Substitutions in a minibinder against a Campylobacter DUF2249 protein

Target, a DUF2249 domain-containing protein from Campylobacter: MDFFTDWQEFDAAGATVKFYKKSQGGVEYIGFDSRKCVPPEPMVNALVALNFVKDETKKVVMVNHKFPMGLIPKIESKFDIAREDLDGDAVKLTISLKPGAVNEGFDTDAKCHG

Starting binder: MVEWIREIDERLEEVLREAPPEKRGEVRSFRRFFRRYARRYERALERARREGTEEAREEARRIKRKIYQYFRDPLRDYGINIRRLMR

Here is the predicted structure of the unmutated complex.
Amino acid sequence: MDFFTDWQEFDAAGATVKFYKKSQGGVEYIGFDSRKCVPPEPMVNALVALNFVKDETKKVVMVNHKFPMGLIPKIESKFDIAREDLDGDAVKLTISLKPGAVNEGFDTDAKCHG
Amino acid sequence: MVEWIREIDERLEEVLREAPPEKRGEVRSFRRFFRRYARRYERALERARREGTEEAREEARRIKRKIYQYFRDPLRDYGINIRRLMR
Repeated sequence: MDFFTDWQEFDAAGATVKFYKKSQGGVEYIGFDSRKCVPPEPMVNALVALNFVKDETKKVVMVNHKFPMGLIPKIESKFDIAREDLDGDAVKLTISLKPGAVNEGFDTDAKCHG
Repeated sequence: MVEWIREIDERLEEVLREAPPEKRGEVRSFRRFFRRYARRYERALERARREGTEEAREEARRIKRKIYQYFRDPLRDYGINIRRLMR
């Protein structure tokens, strides 16, 4: 299933898969599909995507082959996670910053692809 | 070479040798990711030794923490306790 058909592709520094963006209703959504990834790629890509989310105007859409248990404890104190179950064990998560929370950012690999 | 990096890489080689055929691609990709981060850490350590600055030492520590963050849980799934090895 293609979740980002009409979205704009872009390369995010530090990511291991293609990212996609779409603006709707004053919110820019940043999406990626990690269903074919191996550890630690889903977490790497999620943290790269979440570094864009500094207020309510940006959200992340993550498609993954299963619920990412290791990611949740790292982000749940500051982010709301809306879960949609897909076929099999796959999930689609929409991740947004909690009202009043401050995302200080995550240490990612943005400058080490050389 | 940093000793805990060598130990983890050797154990991943054993995991790869013993993996069922359908899992070998996954293990090989995981090992490649680990080696990429390990090389970054070793380069940062070399820079810190060469320059002797707190900034260079902090960069090496930051990369080590990132390795722990990304690899602890997947390594544990392979029976490898990175915390003990990093000590």

The target site combines a nonpolar patch (V38, P39, P40, M43, V44), bordered by E41, with an acidic loop (D107, T108, D109). The binder's second and third helices lie against both. All structures and binding effects here are computed predictions, not measurements. Each round alters the template, meaning the best binder so far, and substitutions always refer to the binder.

Binder Y37 hydrogen-bonds to target D109, binder R62 pairs with target D107, and binder Y70 covers target P40, M43 and V44. Do Y37->V, R62->D and Y70->W together improve or spoil binding? They are predicted to spoil it. No reliable complex emerges, so the cause is uncertain, though an acid facing the acidic loop is a plausible culprit.

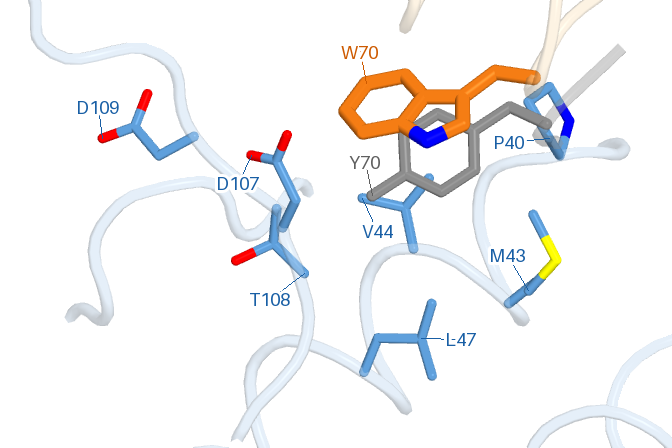
Y70->W near target P40, M43 and V44, with the old side chain gray, the new one orange and target residues blue. These views use one predicted model apiece and draw its polar contacts as dashes; the discussion ignores those that don't recur across predictions.

On the second helix, binder F33 rests against target T16, P40 and E41, and binder R40 pairs with target D109. Do F33->N and R40->K make a better binder? Yes, a far better one by prediction, and it becomes the template. N33 hydrogen-bonds to the backbone of target P39, while K40 keeps the salt bridge but approaches target K111. The new bond is the likelier benefit, though this round cannot separate the two.

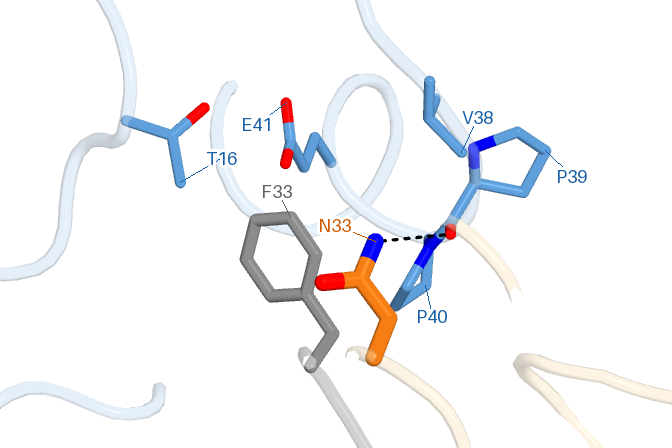
F33->N beside target T16, P39, P40 and E41.

Binder K66, on the third helix, forms salt bridges with target D107 and D109. If the template acquires K66->S, which way does binding move? Downward, in the model. Serine only grazes the loop, probably for lack of reach, and binder Y37 loses its hydrogen bond to target D109.

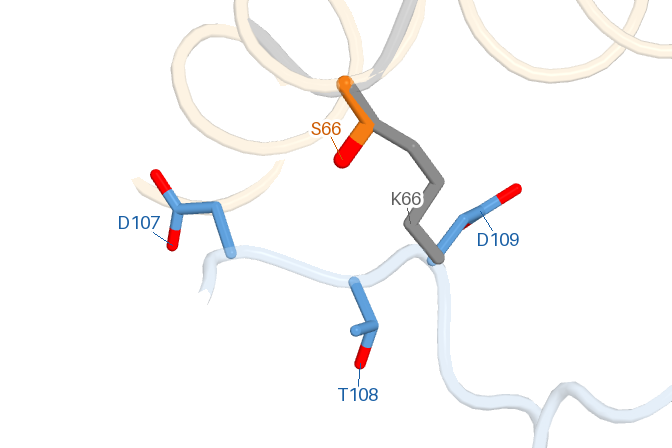
K66->S beside target D107, T108 and D109, with the old binder overlaid on the new pose.

Binder Y70 sits on target P40, M43 and V44. Does Y70->L give a better or a worse binder? A better one is predicted, and leucine joins the template. It touches the same residues, so a smaller, wholly nonpolar side chain may simply fit this patch more comfortably.

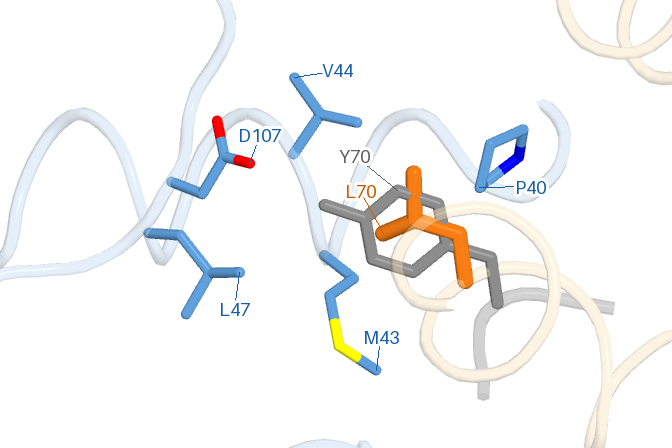
Y70->L against target P40, M43 and V44.

Binder N33 bonds to the backbone of target P39, while binder R36 and R83 have no lasting target contact. Do N33->M, R36->E and R83->E reduce affinity? Yes, predicted affinity falls sharply. Methionine touches target P40 and E41 but cannot make that bond, a likely cause, although the charge reversals may contribute.

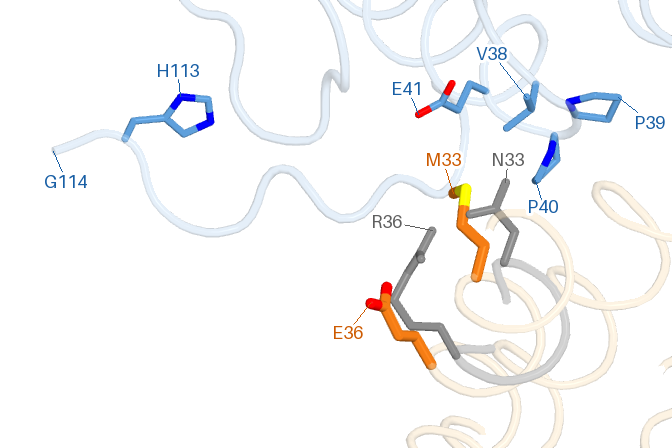
N33->M and R36->E near target P39, P40, E41 and H113.

Binder L70 covers the target's nonpolar patch, whereas binder R36 and R57 lack steady partners there or elsewhere on the target. Do R36->E, R57->E and L70->D help or harm binding? They greatly harm modelled binding. No dependable pose results, and the charge placed on the patch is the leading suspect.

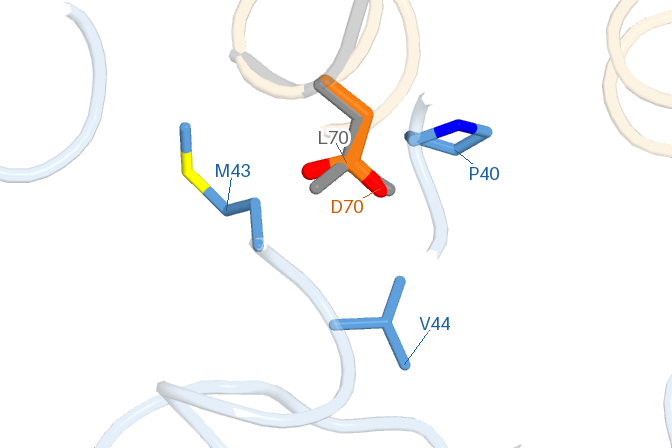
L70->D near target P40, M43 and V44, overlaid on the earlier design's pose.

Binder E26, on the second helix, only brushes target V38. Does E26->F make a better binder? No, it is predicted to be about the same, so the template stands. The ring settles against target V38 and P39, suggesting that extra contact at this edge adds little.

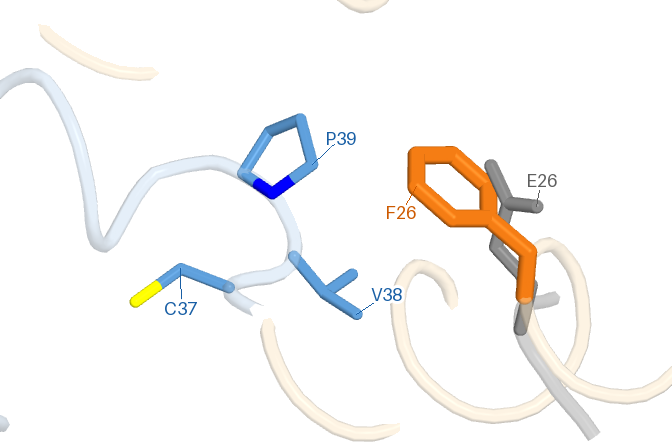
E26->F beside target C37, V38 and P39.

Binder K40 pairs with target D109, binder F71 leans on target P40, and binder R36 has no regular partner. With R36->Q, K40->Y and F71->E, where does binding go? Steeply downward, the prediction says. The binder cannot be placed reliably. Trading a ring for a charge beside proline may be responsible, but no substitution is isolated.

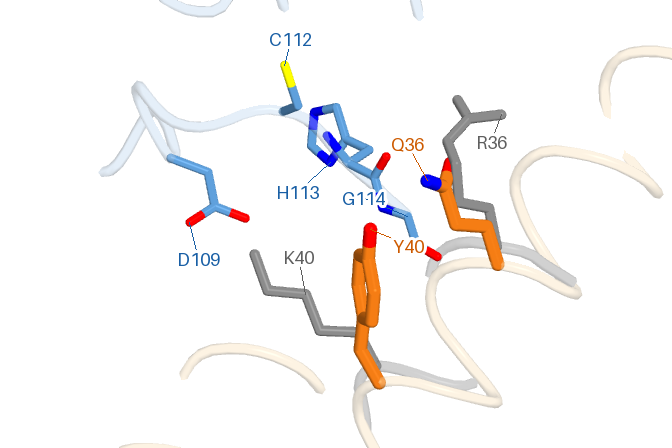
K40->Y and R36->Q near target D109, C112 and H113, overlaid on the earlier design's pose.

Binder L70 lies against target P40, M43 and V44. Does L70->D alone yield a better or a worse binder? A far worse one is predicted, with no trustworthy pose. Burying aspartate here would probably strip away its water without offering a compensating partner.

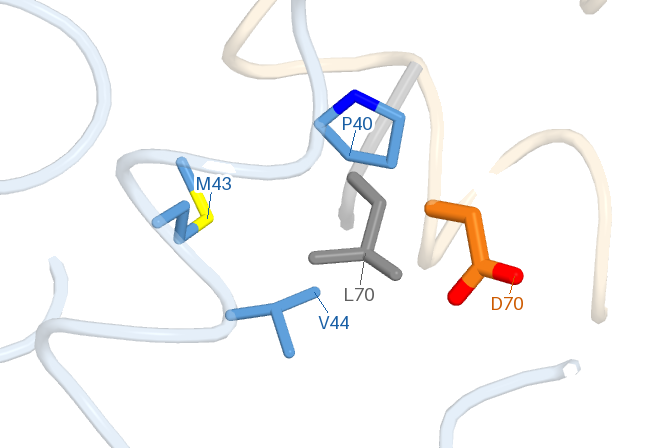
L70->D beside target P40, M43 and V44.

On the third helix, binder R62 and D77 form salt bridges with target D107 and target K66 respectively, and binder P74 touches target P39. Do R62->M, P74->I and D77->P weaken binding? Yes, computed binding drops greatly. With no convincing complex to inspect, the lost charges and a helix-distorting new proline both remain possible reasons.

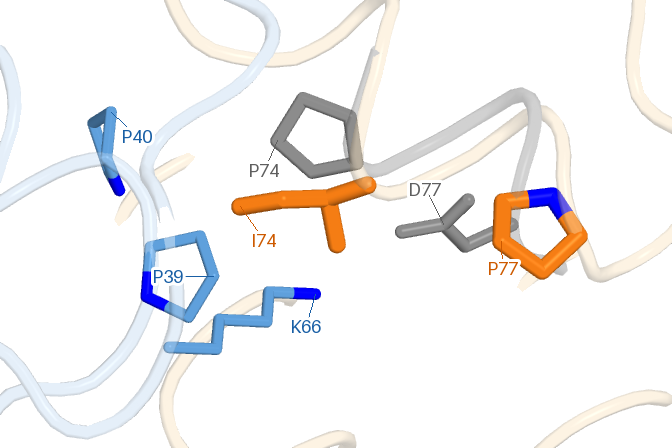
P74->I and D77->P near the target's P39, P40 and K66, overlaid on the earlier design's pose.

Binder Y37, on the second helix, now rests on target P40. Does Y37->R improve or spoil binding? It is predicted to spoil it badly, leaving no reliable pose. Despite the acidic loop nearby, a flexible positive side chain apparently cannot replace the aromatic ring.

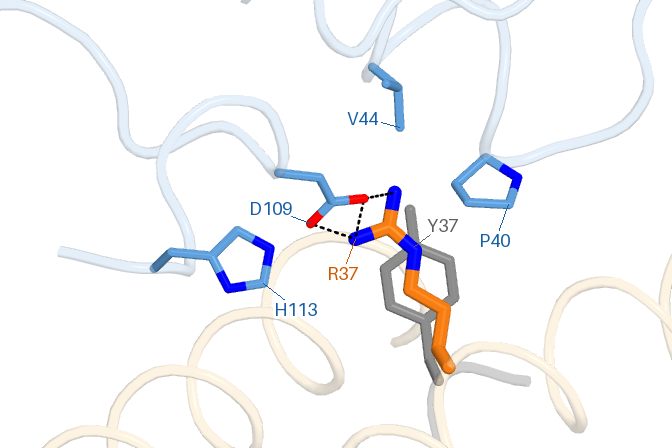
Y37->R near target P40, V44 and D109.

Binder K23 has no lasting contact, binder S29 touches target V38, and binder K66 bridges target D107 and D109. Do K23->D, S29->G and K66->L make a better binder? Yes, according to the model, and all three enter the template. L66 gives up the salt bridges to rest on target T108, and G29 scarcely reaches target V38. Binder N33 gains a hydrogen bond to target E41, and binder R62 gains one to the backbone of target T108. These may outweigh the losses, but no single substitution can claim the credit.

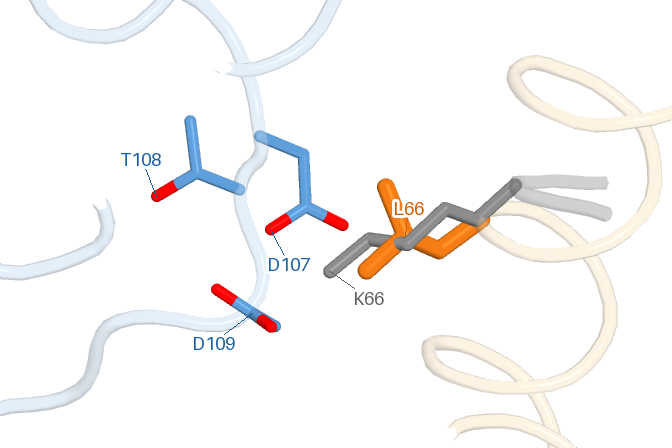
K66->L beside target D107, T108 and D109.

Binder N33 now bonds to both target E41 and the target's P39 backbone. If the template acquires only N33->M, which way does binding move? Far downward, by prediction. Methionine still contacts target P40 and E41 but makes neither bond, suggesting that packing alone is insufficient here.

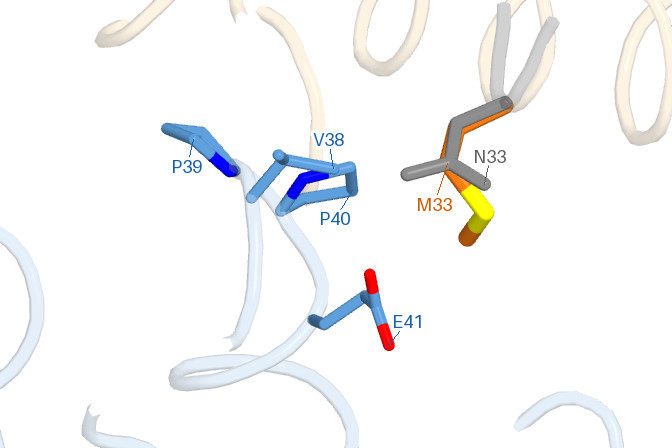
N33->M beside target P39, P40 and E41.

Binder N33 holds target P39 and E41, binder R62 holds target D107 and T108, and binder E59 has no steady partner. Do N33->I, E59->D and R62->Q give a better or a worse binder? A much worse one is expected. I33 meets target P40 and E41 without hydrogen bonds, and Q62 merely skims the loop, so both polar anchors probably suffer.

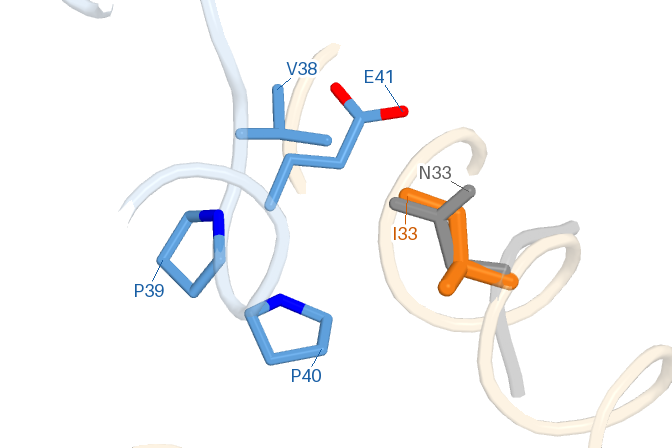
N33->I near target P39, P40 and E41.

Binder N33 bonds to target P39 and E41, binder K40 now just grazes target D109, and binder E59 is unengaged. Do N33->I, K40->Y and E59->D reduce affinity? Yes, modelled affinity decreases. I33 again lacks the hydrogen bonds, but Y40 reaches target A110 and K111, and D59 bonds to the backbone of target H113. These contacts may partly offset the loss.

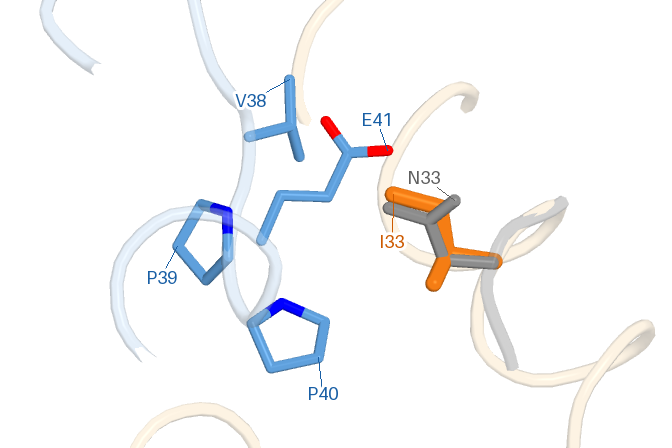
N33->I against target V38, P40 and E41.

Binder L66 rests on target T108. Does L66->A help or harm binding? It severely harms predicted binding. Alanine makes no lasting contact, and binder Y37 and R62 also lose contacts with the loop. As with serine earlier, a short side chain seems unable to support this region.

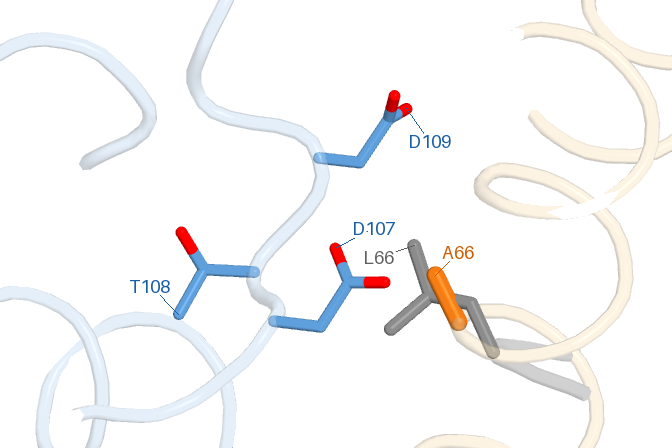
L66->A beside target D107, T108 and D109.

Binder N33 bonds to target P39 and E41, while binder Q69 hardly reaches target K74. Do N33->V and Q69->Y make a better binder? No, a far worse one in the model. Y69 settles on target K74 and V33 on target V38 and E41, but this packing apparently cannot replace asparagine's hydrogen bonds.

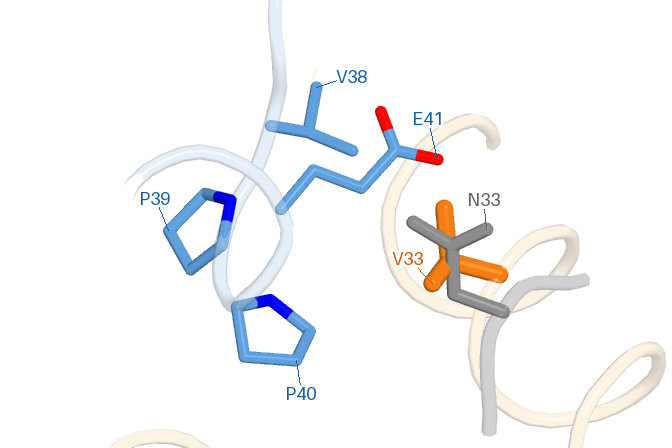
N33->V beside target V38, P39 and E41.

Binder R62 engages target D107 and T108, and binder Q69 brushes target K74. With R62->H and Q69->D, where does binding go? Downward, by prediction. H62 touches target D107 but loses the salt bridge and backbone bond, and D69 probably repels that same aspartate. A new salt bridge from binder R65 to target D107 may soften the loss.

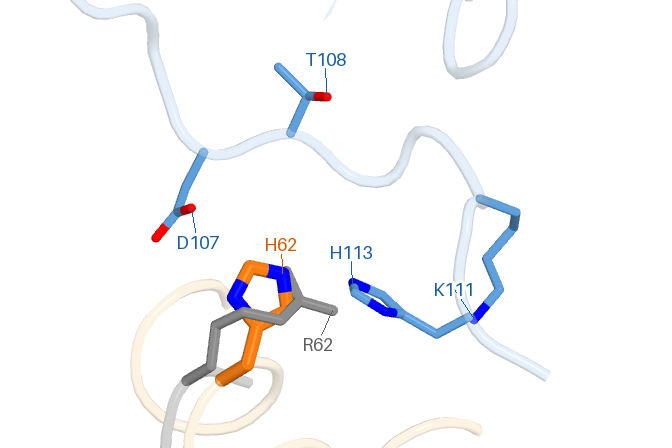
R62->H near target D107, T108 and K111.

Binder N33 links target P39 and E41, while binder E59 lacks a stable contact. Do N33->Q and E59->Y produce a better or a worse binder? A far worse one is predicted. Y59 touches target C112, and Q33 keeps the bond to target E41 but misses the target's P39 backbone. Glutamine may be too long, although binder R62 also loses loop contacts.

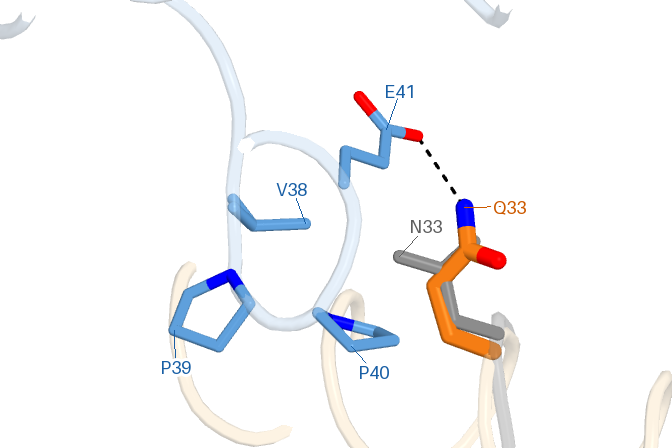
N33->Q beside target P39, P40 and E41.

The best design carries K23->D, S29->G, F33->N, R40->K, K66->L and Y70->L. It is predicted to bind far better than the start, with a confidently modelled interface.

Its sequence: MVEWIREIDERLEEVLREAPPEDRGEVRGFRRNFRRYARKYERALERARREGTEEAREEARRIKRLIYQLFRDPLRDYGINIRRLMR

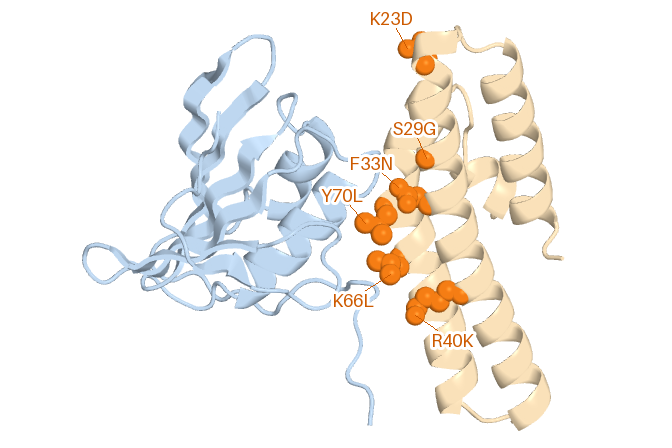
The final complex, with the target pale blue, the binder pale orange and side chains that differ from the start as orange spheres.

Against this target, the predictions favor asparagine at binder position 33, where it bonds to target E41 and the target's P39 backbone. Every replacement loses the backbone bond and fares worse, though only methionine is tested alone. The nonpolar patch suits binder L70, flanked by F30, F71 and P74. Along the acidic loop, the predictions favor binder Y37, R62 and a side chain at 66 long enough to make contact, leucine in the best design.

They argue against aspartate at binder position 70, arginine at 37 and short side chains at 66 and, less certainly, against acids at 62, 69 or 71. Extra packing at the edges offers no clear predicted gain and does not repay the loss of the central hydrogen bonds.